The target is an EthD domain-containing protein from Actinomycetes, with the sequence: MIKLVAVVRRKEDIGFEEFQHLWCEEHPQLVLQMPGVRRYSQNLAFEGRTRTWPLDGVAEVWFDDKRAVREAFASEAGAAATEHEKTFAGEVTWFLAEEIAYERGTEQ

The starting design is a minibinder of 76 residues, with the sequence: SFADGLHNLTSAEAFRKVGELLQKLAASDDPAEQKEIKKRMLQVVEAGAENLTGSAYSILAFLAESAYEDAEKRSQ

A model of the two together, with the target as the first chain:
């Protein structure tokens, strides 16, 4: 299983509420139509009053392998999701990752 | 030539043309044809580069490279 990690900065001409609506309320239904998506999560940067964060969000999408990523993004649903990205994203960078996770021991 | 008709493609045109070439690549068992199809996909990406903003450019480049790798494995 591999993960696509996408780092997003919103368009300069939209604010936090419009970005949140487009990215968190509209975009997920497009991503979830893509074949082979096993899980989708979004990390929305908190809106700050005295400081701006270096980015607005991070999306994570889980796939079985690189072929699944290719098939997802080549699909009609993938093209639609990529096109919708233009409504909210000013900059997007992404990479494929192997997740390496660590947890403290807890009681079952 | 194939490249002669490729100028200033929209994002939608670039995705459509790459999608068509991906289907041809999947159907090809000829290594020389596979290599030419990959070349054509990258030419499409470059012809649309000014309109492939956000993640679109890197996604299409990934589709071309990843599909060629699979085709190359079939030919071995």
């Amino acid at each position: 299983m591999i993960k696509l990690v996408a780092v997003v900065r919103r368009k300069e001409d939209i604010g936090f509420e419009e970005f949140q609506h487009l990215w968190c309320e509209e975009h997920p239904q497009l991503v979830l139509q893509m074949p082979g998506v096993r899980r989708y999560s979004q990390n929305l940067a908190f809106e700050g009053r005295t400081r701006t964060w270096p980015l607005d969000g991070v999306a994570e999408v889980w796939f079985d392998d690189k072929r699944a990523v290719r098939e997802a993004f080549a699909s009609e649903a993938g093209a639609a999701a990529t096109e919708h990205e233009k409504t909210f994203a000013g900059e997007v960078t992404w990479f494929l990752a192997e997740e390496i996770a660590y947890e403290r021991g807890t009681e079952q | 030539s194939f490249a002669d008709g490729l100028h200033n493609l929209t994002s939608a045109e670039a995705f459509r043309k790459v999608g068509e070439l991906l289907q041809k690549l999947a159907a090809s068992d000829d290594p020389a044809e596979q290599k030419e199809i990959k070349k054509r996909m990258l030419q499409v990406v470059e012809a649309g580069a000014e309109n492939l903003t956000g993640s679109a450019y890197s996604i299409l480049a990934f589709l071309a490279e990843s599909a060629y790798e699979d085709a190359e494995k079939r030919s071995q």

The site combines a largely helical stretch of the target, from Lys66 to Lys86, with strand residues including Val92, Trp94 and Leu96. The starting binder engages it mainly through helix 3. Binder Ile59, Phe62 and Leu63 cover a hydrophobic surface formed by target Phe73, Ala74, Trp94 and Leu96. At one end of this surface, binder Ser55 and Ser58 hydrogen-bond to target Glu85 and Trp94, respectively. At the other, binder Ser66, Ala67 and Asp70 gather around target Arg70. From helix 1, binder Phe15 reaches target Ala79 and Thr82.

All structures and outcomes here are computed predictions of the interface, not laboratory measurements.

Trial 1 makes the edit F62W in helix 3, where binder Phe62 rests on target Trp94 and Leu96. Predicted affinity increases greatly over that of the starting design, and the edit is carried forward. Trp62 keeps both contacts and also reaches target Lys66, Val69 and Arg70. The larger ring probably helps by spanning the space between the target's strand and helix.

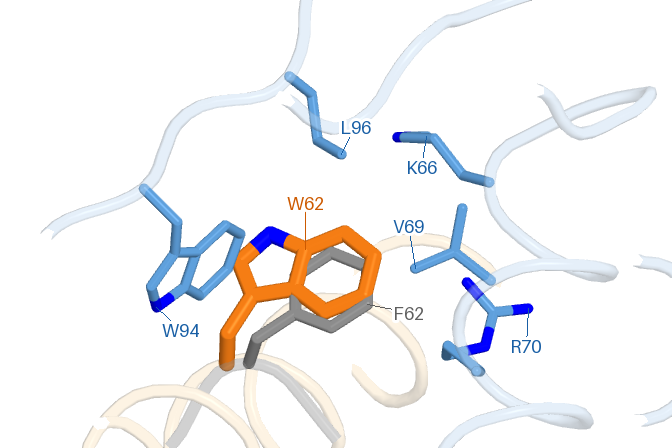
F62W, with the old side chain in gray, the new one in orange, and target Lys66, Val69, Arg70, Trp94 and Leu96 in blue. In every panel, a dashed line is a polar contact in that particular model; only those that persist from model to model count as bonds in the text.

Trial 2 combines I59F and D70Y in helix 3. Binder Ile59 lies against target Phe73 and Trp94, and binder Asp70 forms a salt bridge with target Arg70. The pair loses heavily in predicted binding against the best design so far and is dropped. The variant cannot be placed reliably on the target. Crowding by the rigid ring at position 59, loss of the charge pair, or both could be responsible.

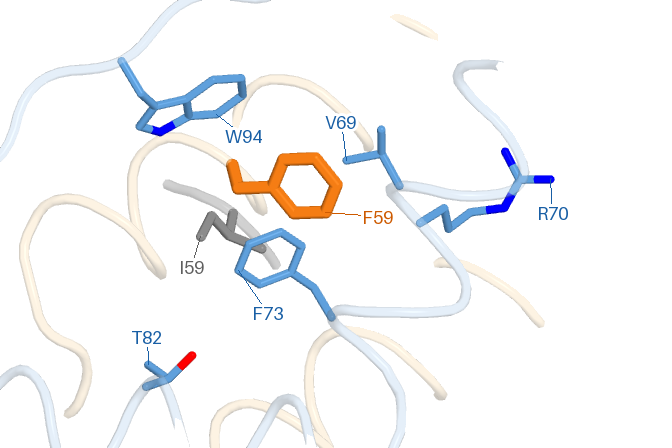
I59F with target Val69, Arg70, Phe73, Thr82 and Trp94.

Trial 3 introduces T53E in the loop before helix 3, where binder Thr53 only grazes target Lys86. In short, binding is likely to be much worse, and Thr53 stays. Glu53 remains just as marginal a partner for the lysine and forms no salt bridge, despite the opposite charges. The contacts do not explain the loss.

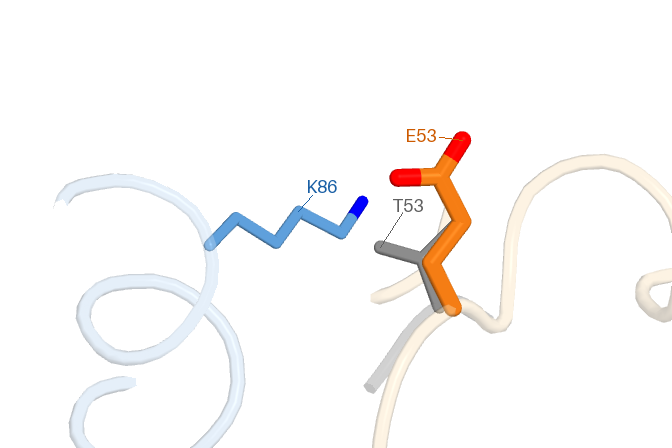
T53E with target Lys86.

Trial 4 tests L63Y in helix 3, where binder Leu63 contacts target Arg70, Phe73 and Ala74. Computed affinity decreases sharply, and the edit is set aside. No dependable binding arrangement emerges. A plausible reading is that this position lies too close to the target helix to hold a long aromatic side chain with a polar tip.

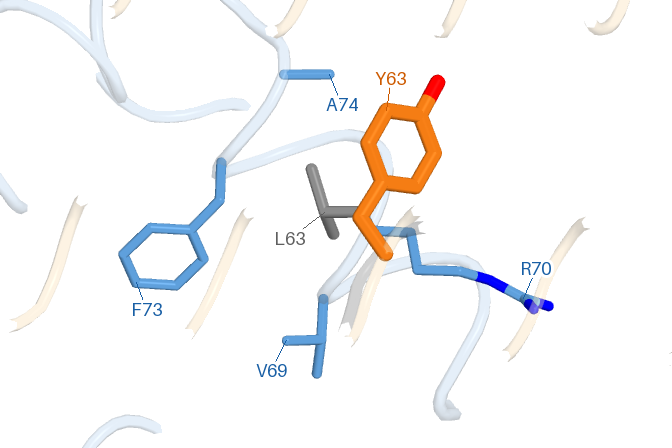
L63Y with target Val69, Arg70, Phe73 and Ala74.

Trial 5 makes the edit S66H in helix 3, replacing a serine that hydrogen-bonds to target Arg70. For predicted binding this is a large loss, and Ser66 stays. The binder shifts, leaving His66 without that bond and only brushing target Lys66. Binder Phe15 moves from target Ala79 and Thr82 to Arg70 and Ala74, binder Ala12 also meets Ala74, and the backbone hydrogen bond between binder Asn51 and target Lys86 disappears. The imidazole ring may fit poorly where the small hydroxyl sits.

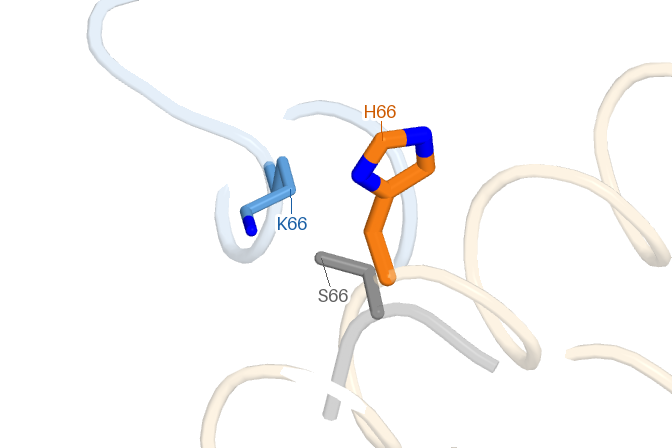
S66H with target Lys66, the old binder superimposed on the new pose.

Trial 6 pairs I59W with D70Q, changing the binder isoleucine that meets target Phe73 and Trp94 and the aspartate that pairs with target Arg70. The expected result is much weaker binding, and neither edit is kept. The position of the binder becomes uncertain. As in trial 2, added bulk at position 59 coincides with loss of charge at position 70, so the two possible causes cannot be separated.

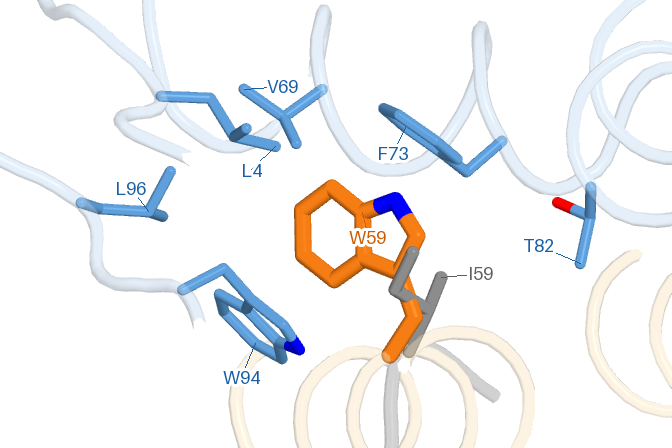
I59W with target Leu4, Val69, Phe73, Thr82, Trp94 and Leu96.

Trial 7 introduces S58F in helix 3, where binder Ser58 hydrogen-bonds to target Trp94. Modelled affinity falls far below that of the best design so far, which is retained. The variant has no well-defined placement. A phenyl ring cannot replace the hydroxyl as a hydrogen-bond partner, and it may also be too large to sit beside the tryptophan.

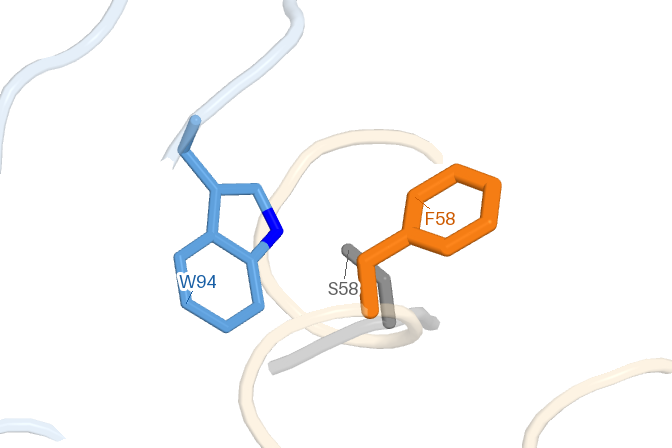
S58F with target Trp94.

Trial 8 combines S66E and A67Q in helix 3. Both original residues meet target Arg70, the serine through a hydrogen bond and the alanine through packing. The combination is a major setback for predicted binding and is dropped. No trustworthy complex is obtained. Although glutamate could in principle pair with arginine, either longer side chain may crowd this close approach to the target.

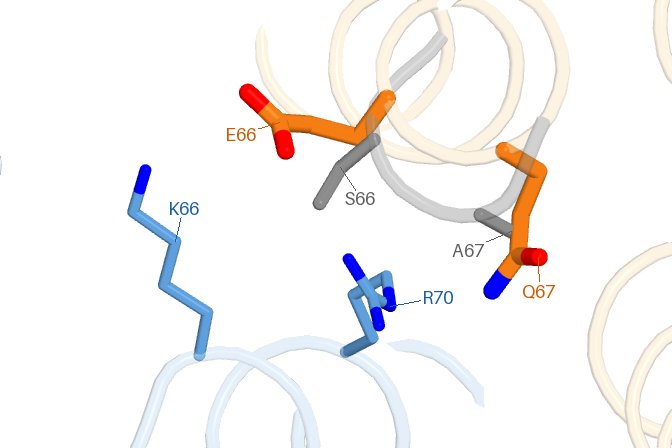
S66E and A67Q with target Lys66 and Arg70.

Trial 9 tests S11R in helix 1, where binder Ser11 lightly contacts target Glu83. In brief, binding is likely to be worse, and Ser11 stays. Arg11 lies along target Glu83 and Lys86 and hydrogen-bonds to the backbone of Thr82, while binder Asp70 gains a salt bridge with target Lys66. However, the backbone hydrogen bond between binder Asn51 and target Lys86 is lost. That loss, or the cost of ordering a flexible positive side chain near a lysine, may outweigh the gains.

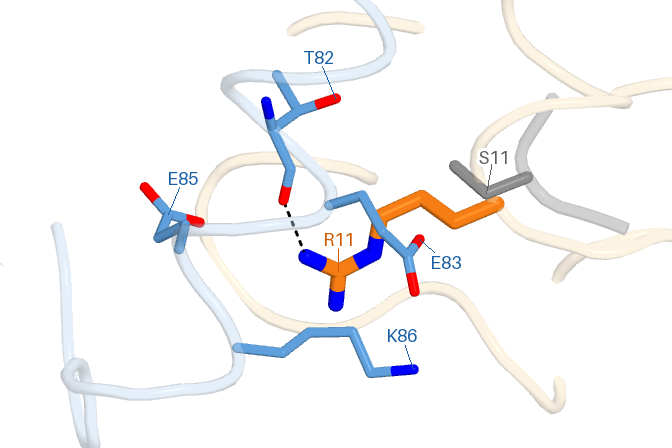
S11R with target Thr82, Glu83, Glu85 and Lys86.

Trial 10 pairs F15Y in helix 1 with I59V in helix 3. In the best design so far, binder Phe15 touches target Phe73, Ala79 and Thr82, and binder Ile59 touches target Phe73 and Trp94. Predicted affinity decreases greatly, and both edits are discarded. The complex is too uncertain for contacts to be assigned. Burial of the tyrosine hydroxyl and looser packing by the shorter valine are both possible causes.

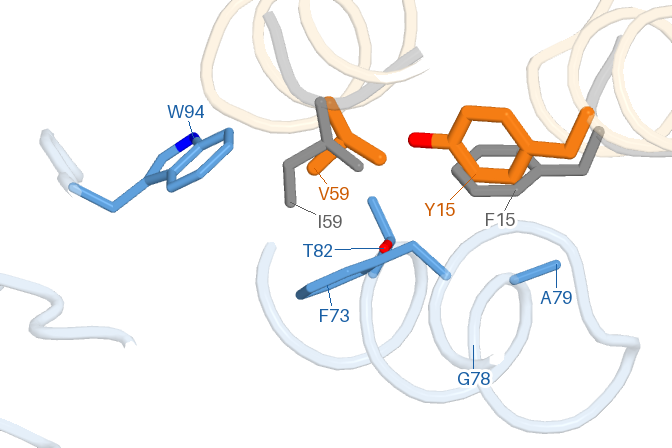
F15Y and I59V with target Phe73, Gly78, Ala79, Thr82 and Trp94.

Trial 11 makes the edit L63A, replacing the helix 3 leucine that contacts target Arg70, Phe73 and Ala74. The edit wins by a wide margin in predicted binding and is carried forward with F62W. Ala63 touches only target Arg70. Binder Leu22 now meets that arginine too, and binder Phe15 reaches target Gly78, although the backbone hydrogen bond between binder Ser55 and target Glu85 is lost. Together with L63Y, this suggests that a small residue here lets the binder, including helix 1, settle more comfortably against the target.

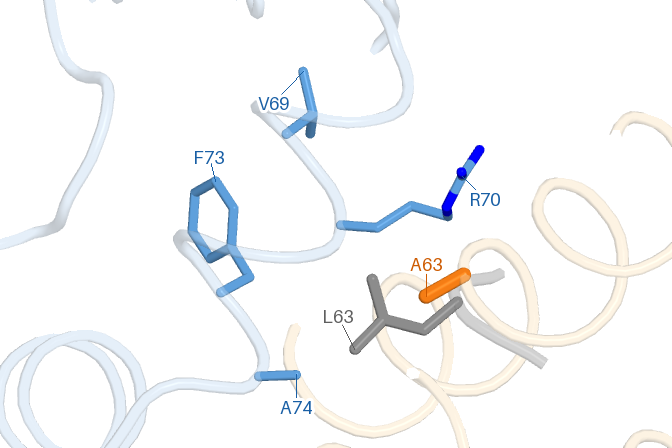
L63A with target Val69, Arg70, Phe73 and Ala74.

Trial 12 introduces A67E in helix 3, where binder Ala67 sits against target Arg70. The likely outcome is much worse binding, and Ala67 stays. The variant finds no reliable docking position. Since the glutamine in trial 8 also accompanies a large loss, limited room may matter more here than a complementary charge.

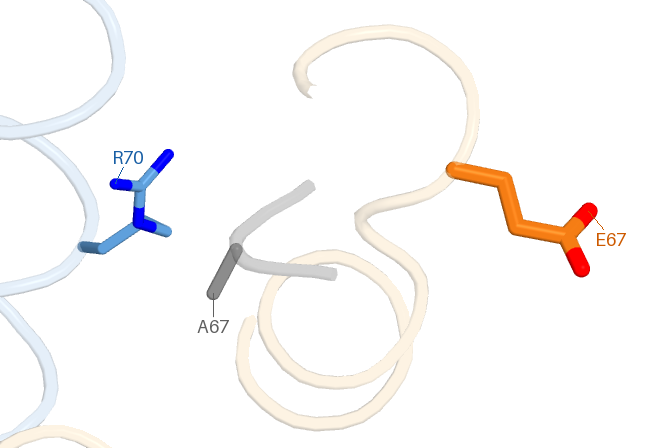
A67E with target Arg70, the variant superimposed on the earlier design's pose.

Trial 13 tests K24R in helix 1, where binder Lys24 has no consistent contact with the target. Computed affinity is essentially maintained, and the edit is not adopted. Arg24 likewise finds no lasting partner. Exchanging one positive side chain for another outside the contact surface presumably leaves the interface undisturbed.

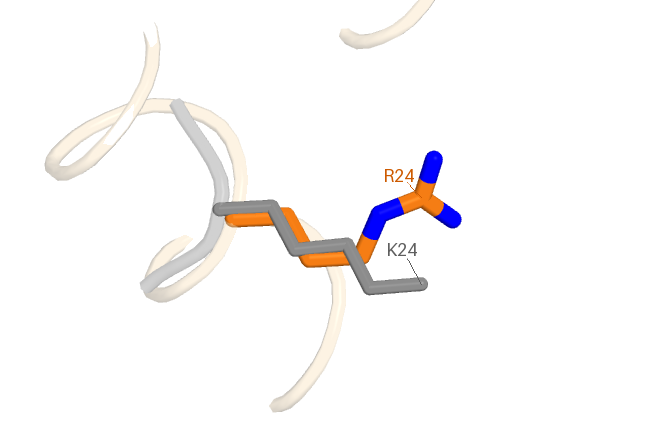
K24R, with no target residue near enough to be drawn.

Trial 14 makes the edit L22I in helix 1, where binder Leu22 leans on target Arg70. This counts as a heavy loss for predicted binding, and Leu22 stays. Ile22 hardly reaches the arginine, and binder Thr53 loses its packing against target Lys86. Target Lys66 gains a salt bridge with binder Asp70 but also comes close to the like charge of binder Lys73. Isoleucine branches nearer the backbone than leucine does, so shape rather than size probably underlies the difference.

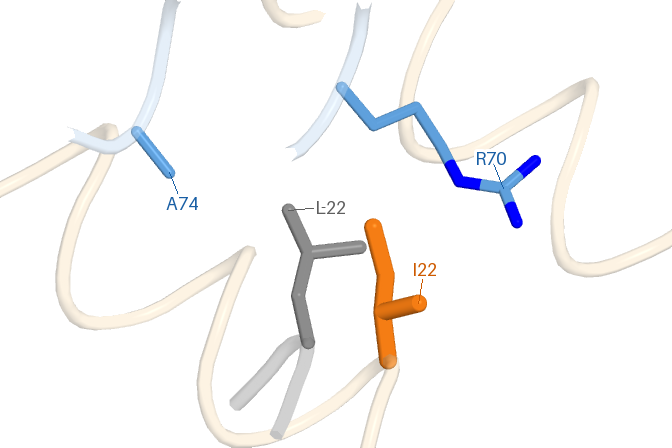
L22I with target Arg70 and Ala74.

Trial 15 combines F15W and I59V. Binder Phe15 contacts target Phe73, Gly78, Ala79 and Thr82, while binder Ile59 contacts target Phe73 and Trp94. In short, much weaker binding is expected, and the pair is dropped. Trp15 exchanges target Gly78 for Ala74, and Val59 keeps the isoleucine's partners, so the contacts offer little explanation. I59V is shared with trial 10, which makes it a suspect, but neither trial isolates it.

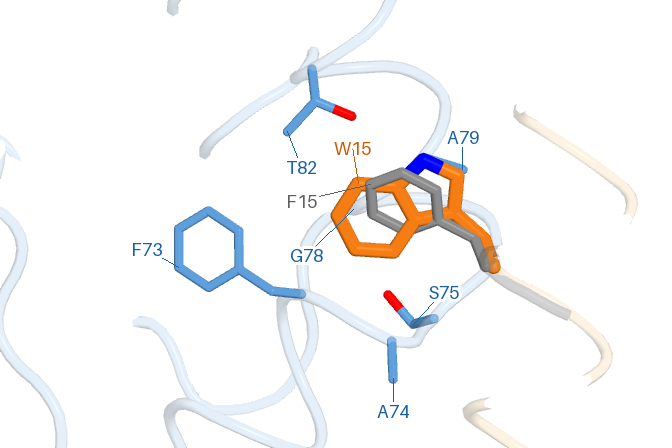
F15W with target Phe73, Ala74, Ser75, Gly78, Ala79 and Thr82.

Trial 16 pairs F15A with A26Y in helix 1. Binder Phe15 contacts target Phe73, Gly78, Ala79 and Thr82, while binder Ala26 just reaches target Arg67. Predicted affinity increases over that of the best design so far, and both edits are carried forward. Ala15 sits against target loop residues Ala74 and Ser75, and Tyr26 lies on target Arg67 and hydrogen-bonds to Arg70. Binder Ser11 gains packing and a hydrogen bond with target Glu83, and binder Arg16 meets target Glu76. The alanine may let helix 1 lie closer while the tyrosine adds an anchor, but their separate contributions are unknown.

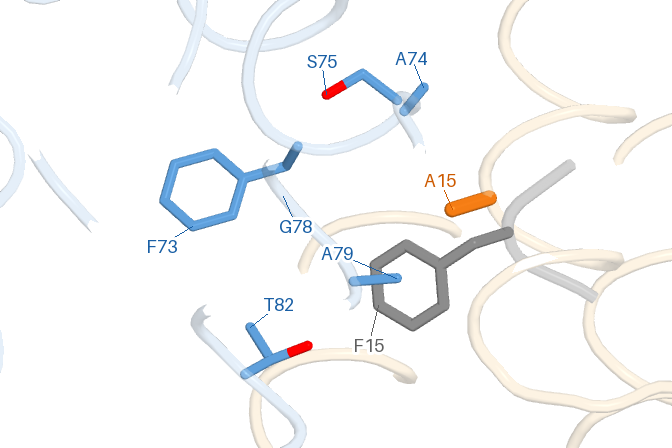
F15A with target Phe73, Ala74, Ser75, Gly78, Ala79 and Thr82.

Trial 17 combines I37L in helix 2 with S66D in helix 3. Binder Ile37 has no persistent target contact, and binder Ser66 is hydrogen-bonded to target Arg70. The pair is about neutral for predicted binding and is not adopted. Leu37 stays out of the interface, Asp66 forms salt bridges with target Lys66 and Arg70, and binder Tyr26 gains contact with target Glu71. The new charge pairs may simply compensate for the serine's hydrogen bonding.

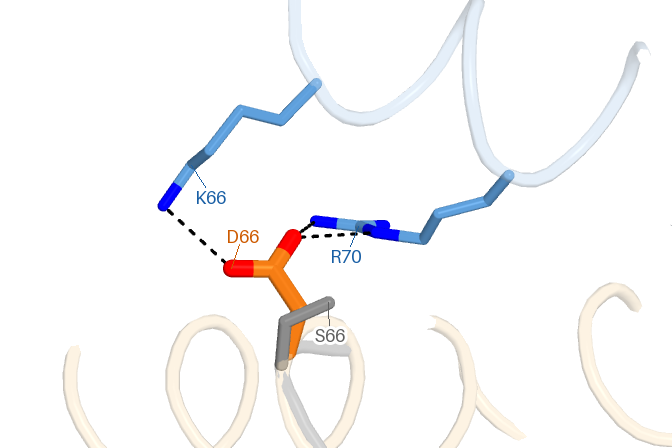
S66D with target Lys66 and Arg70.

Trial 18 introduces G19W in helix 1, where binder Gly19 makes glancing contact with target Ala74. In brief, binding is likely to be about unchanged, and Gly19 stays. Trp19 covers target Ala74 and hydrogen-bonds to Glu71, and binder Thr53 gains packing and a hydrogen bond with target Glu85. Meanwhile, binder Ala15 leaves target Ser75, and binder Arg16 loses its packing and salt bridge with target Glu76. The gains and losses appear to cancel.

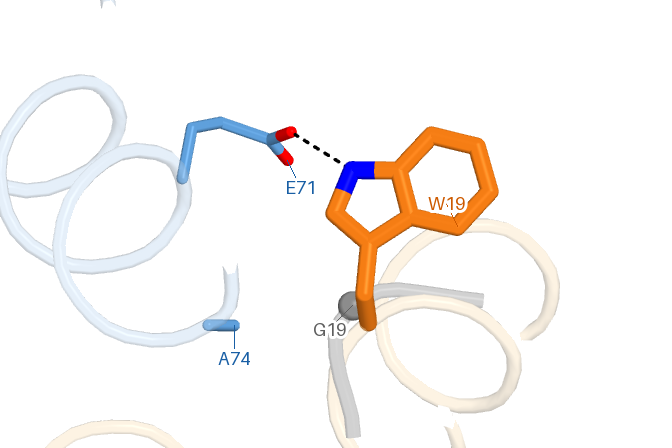
G19W with target Glu71 and Ala74.

The best design overall is that of trial 16, which carries F15A, A26Y, F62W and L63A and is predicted to bind far better than the start, with a confidently modelled interface. Its sequence is: SFADGLHNLTSAEAARKVGELLQKLYASDDPAEQKEIKKRMLQVVEAGAENLTGSAYSILAWAAESAYEDAEKRSQ

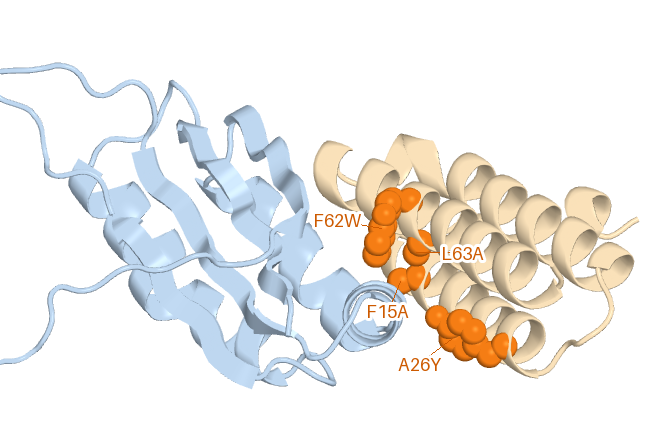
The whole final complex, with the target in pale blue, the binder in pale orange, and side chains that differ from the start as orange spheres.

For this target, the predictions favor a binder whose helix 3 combines a large aromatic anchor with small neighbors. Tryptophan at binder position 62 links target Trp94 and Leu96 to the helix bearing Val69 and Arg70, while alanine at position 63 is strongly preferred to leucine or tyrosine. Binder Ser58 supplies a compact hydrogen-bond partner for target Trp94. Isoleucine remains the supported choice at position 59, against target Phe73 and Trp94, although its replacements are tested only alongside other edits.

Target Arg70 is the polar center of the modelled interface. Around it, the predictions favor leucine at binder position 22, alanine at 67, and a short polar residue at 66, either serine or apparently aspartate. Binder Asp70 adds a salt bridge whose individual value is untested. On helix 1, Ala15 and Tyr26 are favored as a pair, in an arrangement that also brings binder Ser11 and Arg16 against target Glu83 and Glu76.

The predictions argue against rings at binder positions 58, 63 and 66, isoleucine at 22, glutamate at 53 or 67, and arginine at 11. A nearby opposite charge or an added contact is not enough to improve computed binding, which appears to depend more on side chains that let both helices fit closely against the target.